The target is non-specific lipid-transfer protein 1 from barley (Hordeum vulgare), with the sequence: LNCGQVDSKMKPCLTYVQGGPGPSGECCNGVRDLHNQAQSSGDRQTVCNCLKGIARGIHNLNLNNAASIPSKCNVNVPYTISPDIDCSRIY

The starting design is a helical minibinder of 87 residues: SHSSPNGLPSQEDSIFLHSQNDMLIDMVEKGASKKELRKLLKEVSKEFKSKKVKRELKEFFDYVIENPGLSEKEIEKAFKKMLKKVQ

This is the structural model for those sequences.
């Protein structure tokens, strides 16, 4: 896993995290794919750092929409998706 | 598409660079070798065609590699300075 792969999987979420409608089915599928593919603690930390960076790079990020993705997609992500994730606590 | 024809970073380029910078910070905090950090530079750099962008990326990575005591905040400051140069 690398951040290019994470970026690709999260691309369908872009309009939602900028305040648009959603999350779409493709957005949820992307989050689910990353969750399922991250099978080691190293993979999970990599995904966490990539998502943190993605959130930091998004123009006009809607914090509430970004934070809602795991619950609305029914994916157990053990942190809040935001520009300020503490990825050191991900095992 | 990894860079805009006008030389300005697209939103996609900004997202990519921010994700790579947070990966860089994590690698530094975990004690990654100079070899590992230069490998990341090569992977990031090949996503851009602009010689200016490639040069600014190299200068940023060299700064981080040659100054192993930098904090996360100092790396972020240098990263943002690099971003302004390529915009």
């Amino acid at each position: 896993l690398n951040c290019g792969q994470v970026d690709s999987k999260m691309k369908p979420c872009l309009t939602y995290v900028q305040g648009g409608p959603g999350p779409s089915g493709e957005c949820c599928n992307g989050v689910r794919d990353l969750h399922n593919q991250a099978q080691s603690s190293g993979d999970r930390q990599t995904v966490c750092n990539c998502l943190k960076g993605i959130a930091r790079g998004i123009h006009n990020l809607n914090l509430n929409n970004a934070a809602s993705i795991p619950s609305k997609c029914n994916v157990n992500v053990p942190y809040t998706i935001s520009p300020d994730i503490d990825c050191s606590r991900i095992y | 598409s990894h860079s805009s024809p006008n030389g300005l970073p697209s939103q996609e380029d900004s997202i990519f660079l921010h994700s790579q910078n947070d990966m860089l910070i994590d690698m530094v905090e975990k004690g990654a070798s100079k070899k590992e950090l230069r490998k990341l530079l090569k992977e990031v750099s090949k996503e851009f065609k602009s010689k200016k962008v490639k040069r600014e990326l190299k200068e940023f990575f060299d700064y981080v590699i040659e100054n192993p005591g930098l904090s996360e905040k100092e790396i972020e400051k240098a990263f943002k300075k690099m971003l302004k140069k390529v915009q």

The site on the target is mostly helical. C3, G4, D7, K11, L14 and Q18 come from the N-terminal region, and T46, N49, C50, G53, I54, R56 and G57 from a later stretch, while loops supply N2, I58 and H59. All structures and binding effects described here are computed, and none has been measured. Each mutant is built on the best design so far, called the current lead, and compared with it. At first this is the starting design, which cannot be placed on the target with confidence.

Q11F, S19L and D26N, applied to the binder's first helix, yield a mutant predicted to bind as poorly as the current lead. Adding hydrophobic side chains and removing a negative charge produces no reliable binding mode, so there are no contacts to interpret.

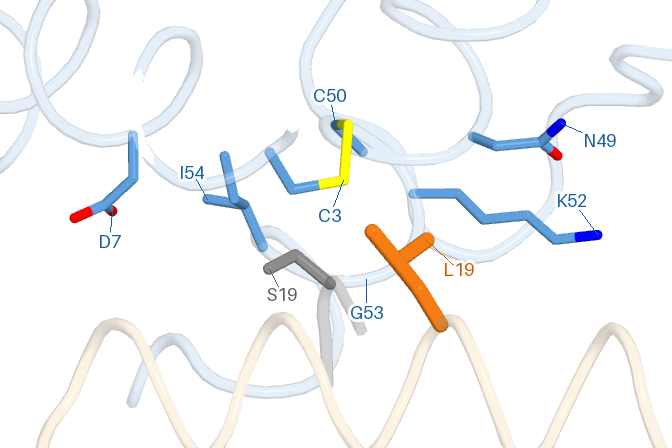
S19L near target C3, D7, C50, G53 and I54, with the old side chain in gray, the new one in orange and the target's residues in blue. Dashes in these pictures mark polar contacts in a single prediction; a bond that most other predictions lack is treated as absent in the text.

Given S1N in the N-terminal loop and Q11E in the first helix, the mutant is expected to equal the current lead. Its position on the target remains uncertain, and neither substitution is kept.

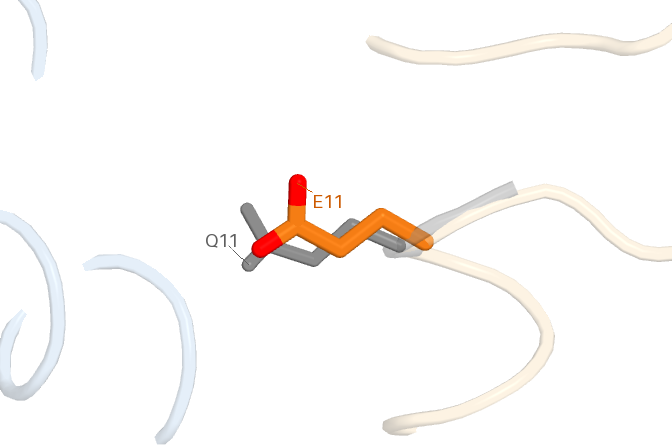
Q11E, with the old binder laid onto the new pose and no target residue near enough to draw.

On this prediction, M23Q in the first helix would make binding no different. An amide replaces a thioether without settling the binder on the target, and the starting design remains the current lead.

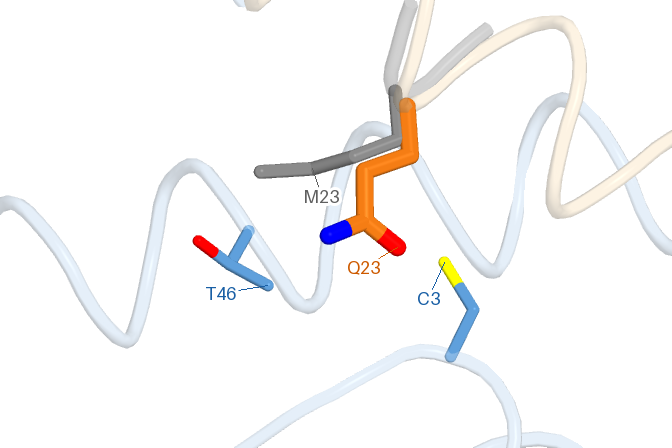
M23Q with target C3 and T46.

The predicted outcome of F16H, D22E and K30Y is no change in engagement of the target. These substitutions vary size and charge along the first helix, but the complex stays ill defined and they are dropped.

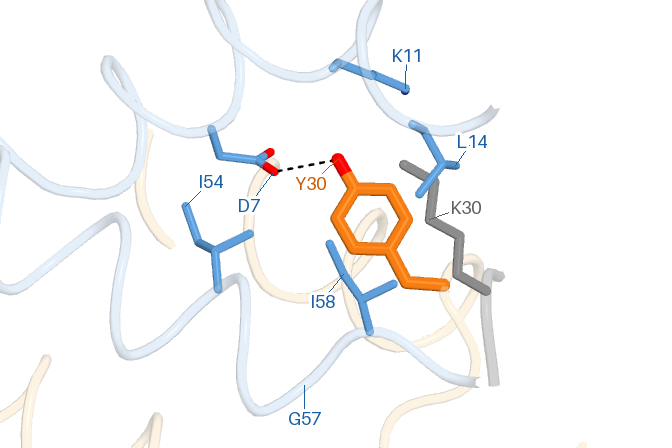
K30Y, with the old binder laid onto the new pose, beside target D7, K11, L14, I54, G57 and I58.

It would seem that S19A leaves predicted affinity where it was. Alanine generally suits a helix better than serine does, yet the exchange brings no dependable pose and is not retained.

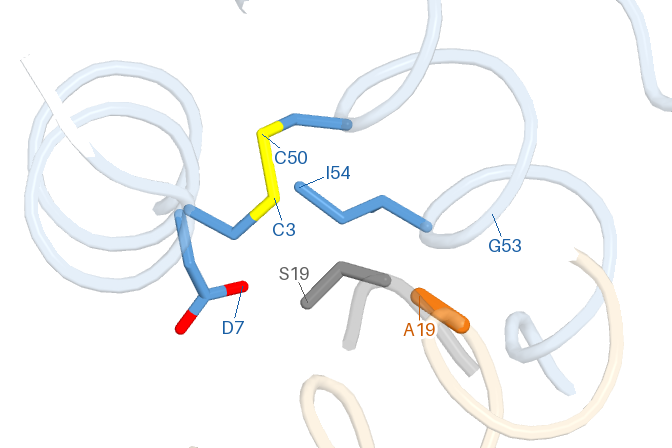
S19A among target C3, D7, C50, G53 and I54.

Modelling of Q11E and Q20M in the first helix, with R55K in the third, places the mutant level with the current lead. Neither design docks convincingly, so the starting sequence stands.

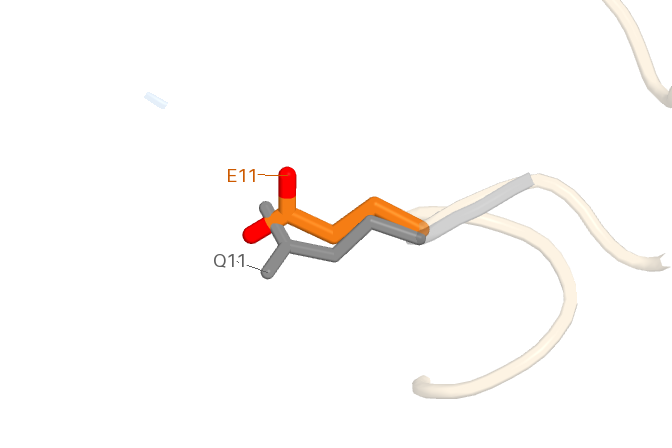
Q11E after the old binder is laid onto the new pose, with no target residue within drawing range.

H18Y, D22A and D26M, applied together, yield a far tighter predicted binder. The first helix now has a defined place on the site. Binder Y18 rests against target R56 and G57, A22 grazes target N49 and G53, and M26 lies on target T46 and N49. A tyrosine ring can cover the flat surface that a glycine leaves exposed, alanine allows helices to approach closely, and methionine adapts to the carbon atoms of polar neighbours. Removing the aspartates may also avoid the cost of burying their charges. The gain cannot be assigned to any one substitution, and all three pass into the current lead.

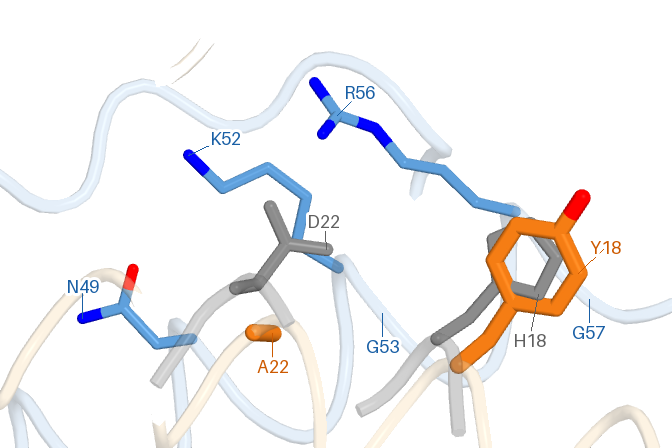
H18Y and D22A with target N49, K52, G53, R56 and G57.

Given M23Q on this background, the mutant is expected to surpass the current lead by a wide margin. Binder M23 touches target C3, whereas Q23 lies against both N2 and C3 and forms a hydrogen bond to the C3 backbone. Glutamine has a similar reach to methionine, and its amide probably suits the exposed backbone at the target's N-terminus better. The same substitution makes no difference in the starting design, which suggests that it helps only once the helix is seated. Q23 is carried forward.

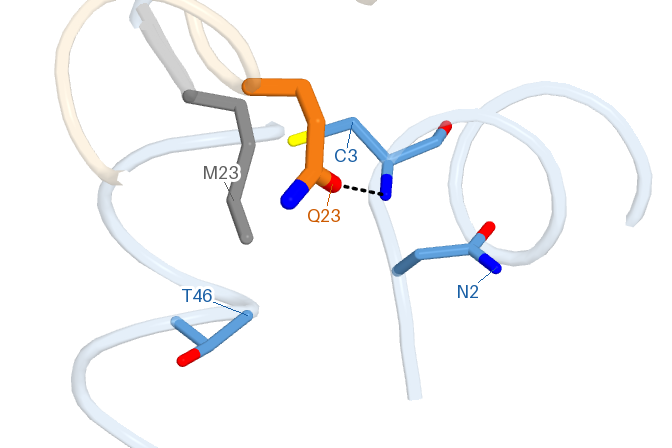
M23Q beside target N2, C3 and T46.

On this prediction, I15F, F16L and S50D would make binding much weaker. In the current lead, binder I15 nestles among target L14, I54, G57 and I58, while F16 only brushes target D7 and the loop residue S50 has no lasting contact. The mutant can no longer be placed reliably. A rigid phenyl ring may fit the hydrophobic patch poorly, although the other substitutions cannot be excluded as causes. None is kept.

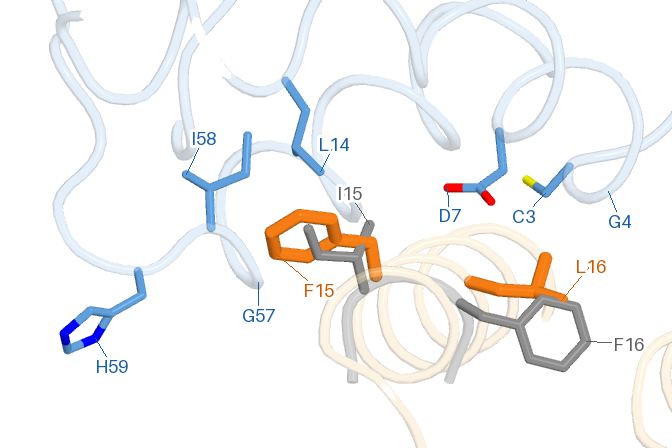
I15F and F16L with target C3, G4, D7, L14, G57, I58 and H59.

The computed outcome of S14I and E76D is an improvement in engagement. In the binder's fourth helix, E76 scarcely meets target R56, but the shorter D76 forms a salt bridge with it, presumably because its carboxylate is better positioned. In the first helix, I14 gains a glancing contact with target G57 where S14 has no steady partner, and binder I15 ceases to lie against that glycine. The salt bridge is the more obvious explanation, though it is not tested alone. Both substitutions join the current lead.

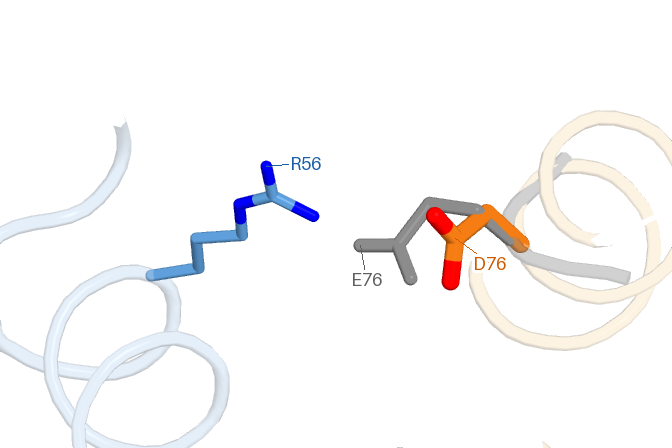
E76D with target R56.

It would seem that E12I leaves modelled affinity about where it was. Binder E12, in the first helix, lightly touches target K11 and L14, while I12 sits more firmly against K11. Elsewhere, binder K80 comes close to the similarly charged target R56. That repulsion may offset the added packing, or position 12 may simply matter little. The current lead retains E12.

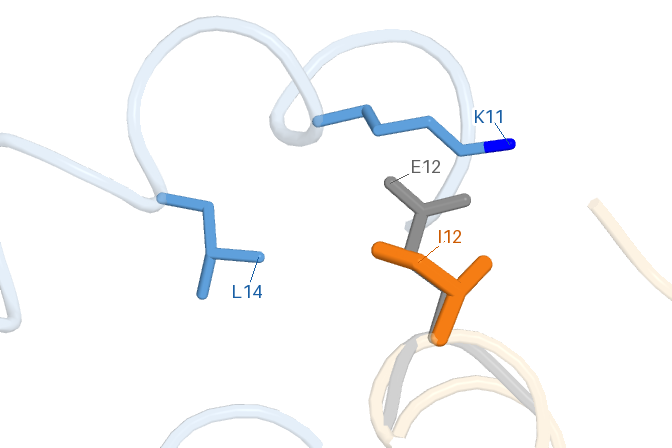
E12I next to target K11 and L14.

Modelling of Y18T, S19A and Q20M places the mutant below the current lead. Binder T18 keeps the contact with target G57 and forms a hydrogen bond to the backbone of G53, but lacks the tyrosine's contact with R56. The salt bridge from binder D76 to that arginine also disappears. Binder S19 meets target C3 and I54, whereas A19 meets only I54, and M20 presses on target C3 where Q20 only skims C3 and G4. One reading is that the large ring at position 18 helps hold target R56 in place, and that the new contacts do not make up for its loss. The substitutions are set aside.

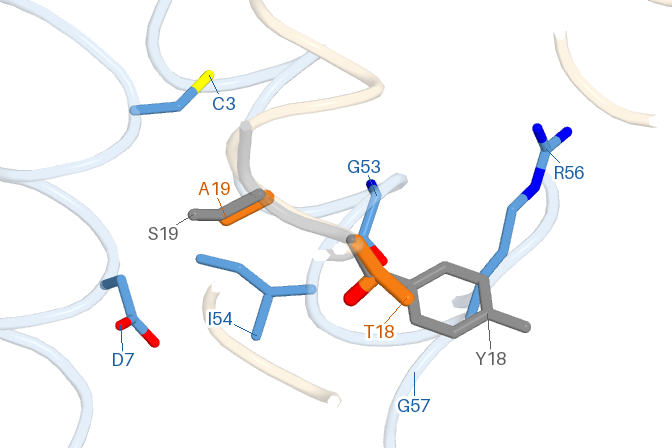
S19A and Y18T with target C3, D7, G53, I54, R56 and G57.

I15F and M26L, applied to the current lead, yield a far looser predicted binder. Binder F15 still touches target L14 and I58, but exchanges I54 for G57, and L26 keeps target N49 while losing T46. The hydrogen bond between binder Q11 and target Q18 is lost too, as is the salt bridge between binder D76 and target R56. Such dispersed losses suggest that the binder shifts, perhaps because phenylalanine cannot sit where isoleucine does, although the shorter reach of leucine may contribute. Neither substitution is adopted.

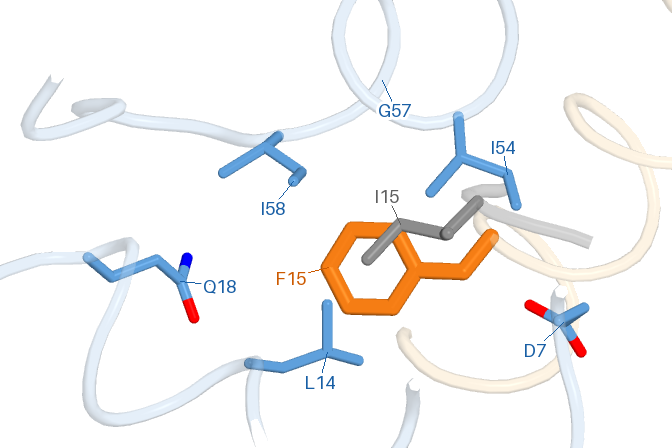
I15F among target D7, L14, Q18, I54, G57 and I58.

Given I14V and S19A, the mutant is expected roughly to equal the current lead. Binder V14 grazes target G57 just as I14 does. A19 preserves the serine's contacts with target C3 and I54 and adds D7, while binder E12 and F16 settle against target K11 and D7, respectively. The added contacts bring no evident benefit, but the serine hydroxyl appears dispensable. The current lead is unchanged.

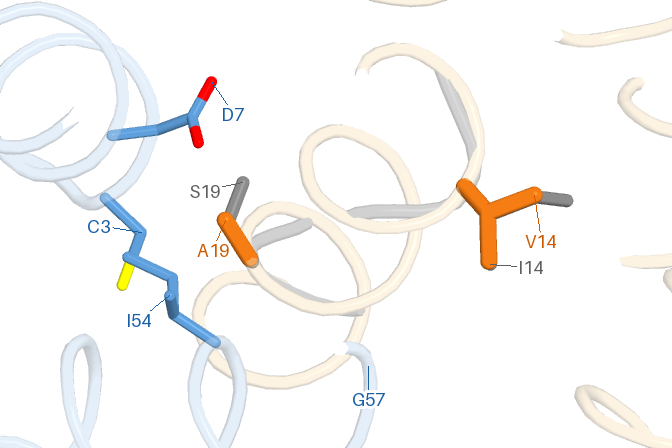
S19A and I14V with target C3, D7, I54 and G57.

On this prediction, I14N, I15Q and M26L would make binding far weaker. Binder N14 turns a faint contact with target G57 into a hydrogen bond to its backbone. Q15 forms a hydrogen bond to target D7 and still touches I54, but gives up L14 and I58. Here binder L26 retains the methionine's contacts with target T46 and N49, which points to position 15 as the likelier source of the loss. Polar groups must shed water to pair, so the new hydrogen bonds probably cannot repay the uncovering of the hydrophobic patch. The mutant is discarded.

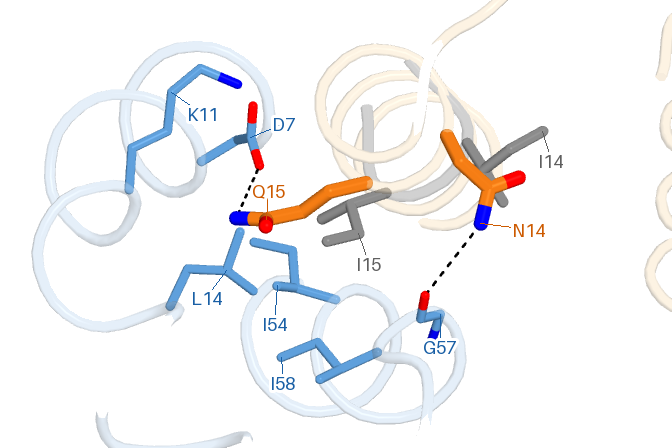
I15Q and I14N with target D7, K11, L14, I54, G57 and I58.

The predicted outcome of Y18H and Q20T is a loss of engagement. Binder H18 lies against target R56 and G57 as the tyrosine does, and T20 loses only the marginal contact of Q20 with target C3 and G4. The contacts therefore explain little. The smaller ring may cover the surface less well, but both replacements of Y18 come with a change at position 20, so the effects cannot be separated. Y18 and Q20 stay.

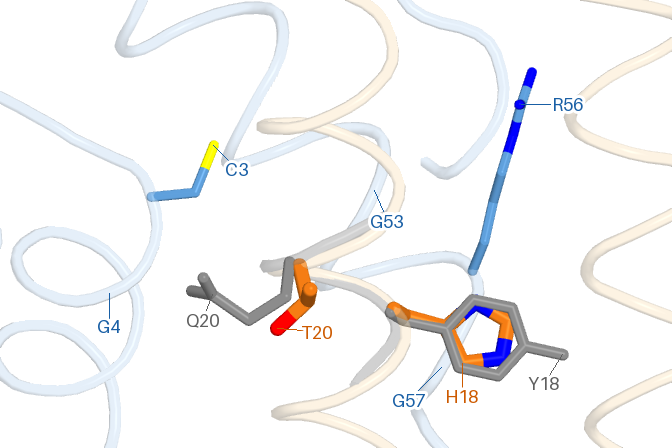
Y18H and Q20T with target C3, G4, G53, R56 and G57.

The best design overall carries S14I, H18Y, D22A, M23Q, D26M and E76D. It has a confidently modelled interface and is predicted to bind far better than the starting design. Its sequence is: SHSSPNGLPSQEDIIFLYSQNAQLIMMVEKGASKKELRKLLKEVSKEFKSKKVKRELKEFFDYVIENPGLSEKEIDKAFKKMLKKVQ

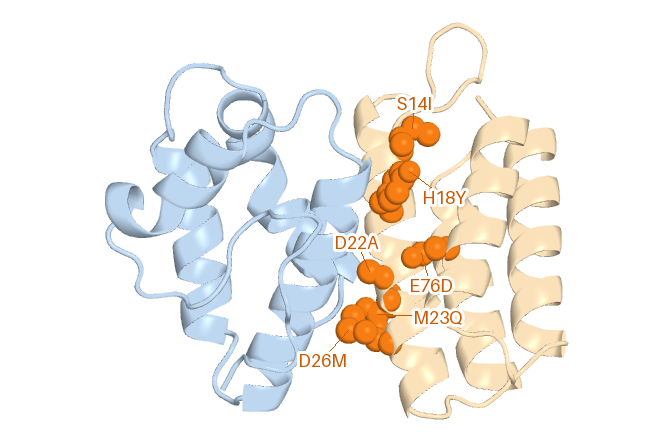
The whole final complex, with the target in pale blue, the binder in pale orange and the side chains that differ from the start as orange spheres.

For this target, the predictions favor a binder that lays a helix along the site. Position 15 is best served by a branched aliphatic side chain, here isoleucine, against target L14, I54 and I58. Tyrosine is favored at 18 over target R56 and G57, and flexible methionine at 26 against target T46 and N49. Small residues fit between them, with serine or alanine at 19 and alanine at 22. Polar contacts surround this core: binder Q11 bonds to target Q18, Q23 to the backbone of target C3, and D76 reaches from the fourth helix to target R56. Among the gains, only that from glutamine at 23 is isolated by a single substitution, and it appears only in an already seated binder.

The predictions disfavor mutants with an aromatic or polar residue at binder position 15, or with a smaller residue at 18 alongside a change at 20. Aspartates at 22 and 26 and leucine at 26 occur only in poorly ranked designs, though their individual effects are unknown. Extra packing at position 12 brings no predicted advantage, and new hydrogen bonds appear worthwhile only when the packing at the centre of the interface is preserved.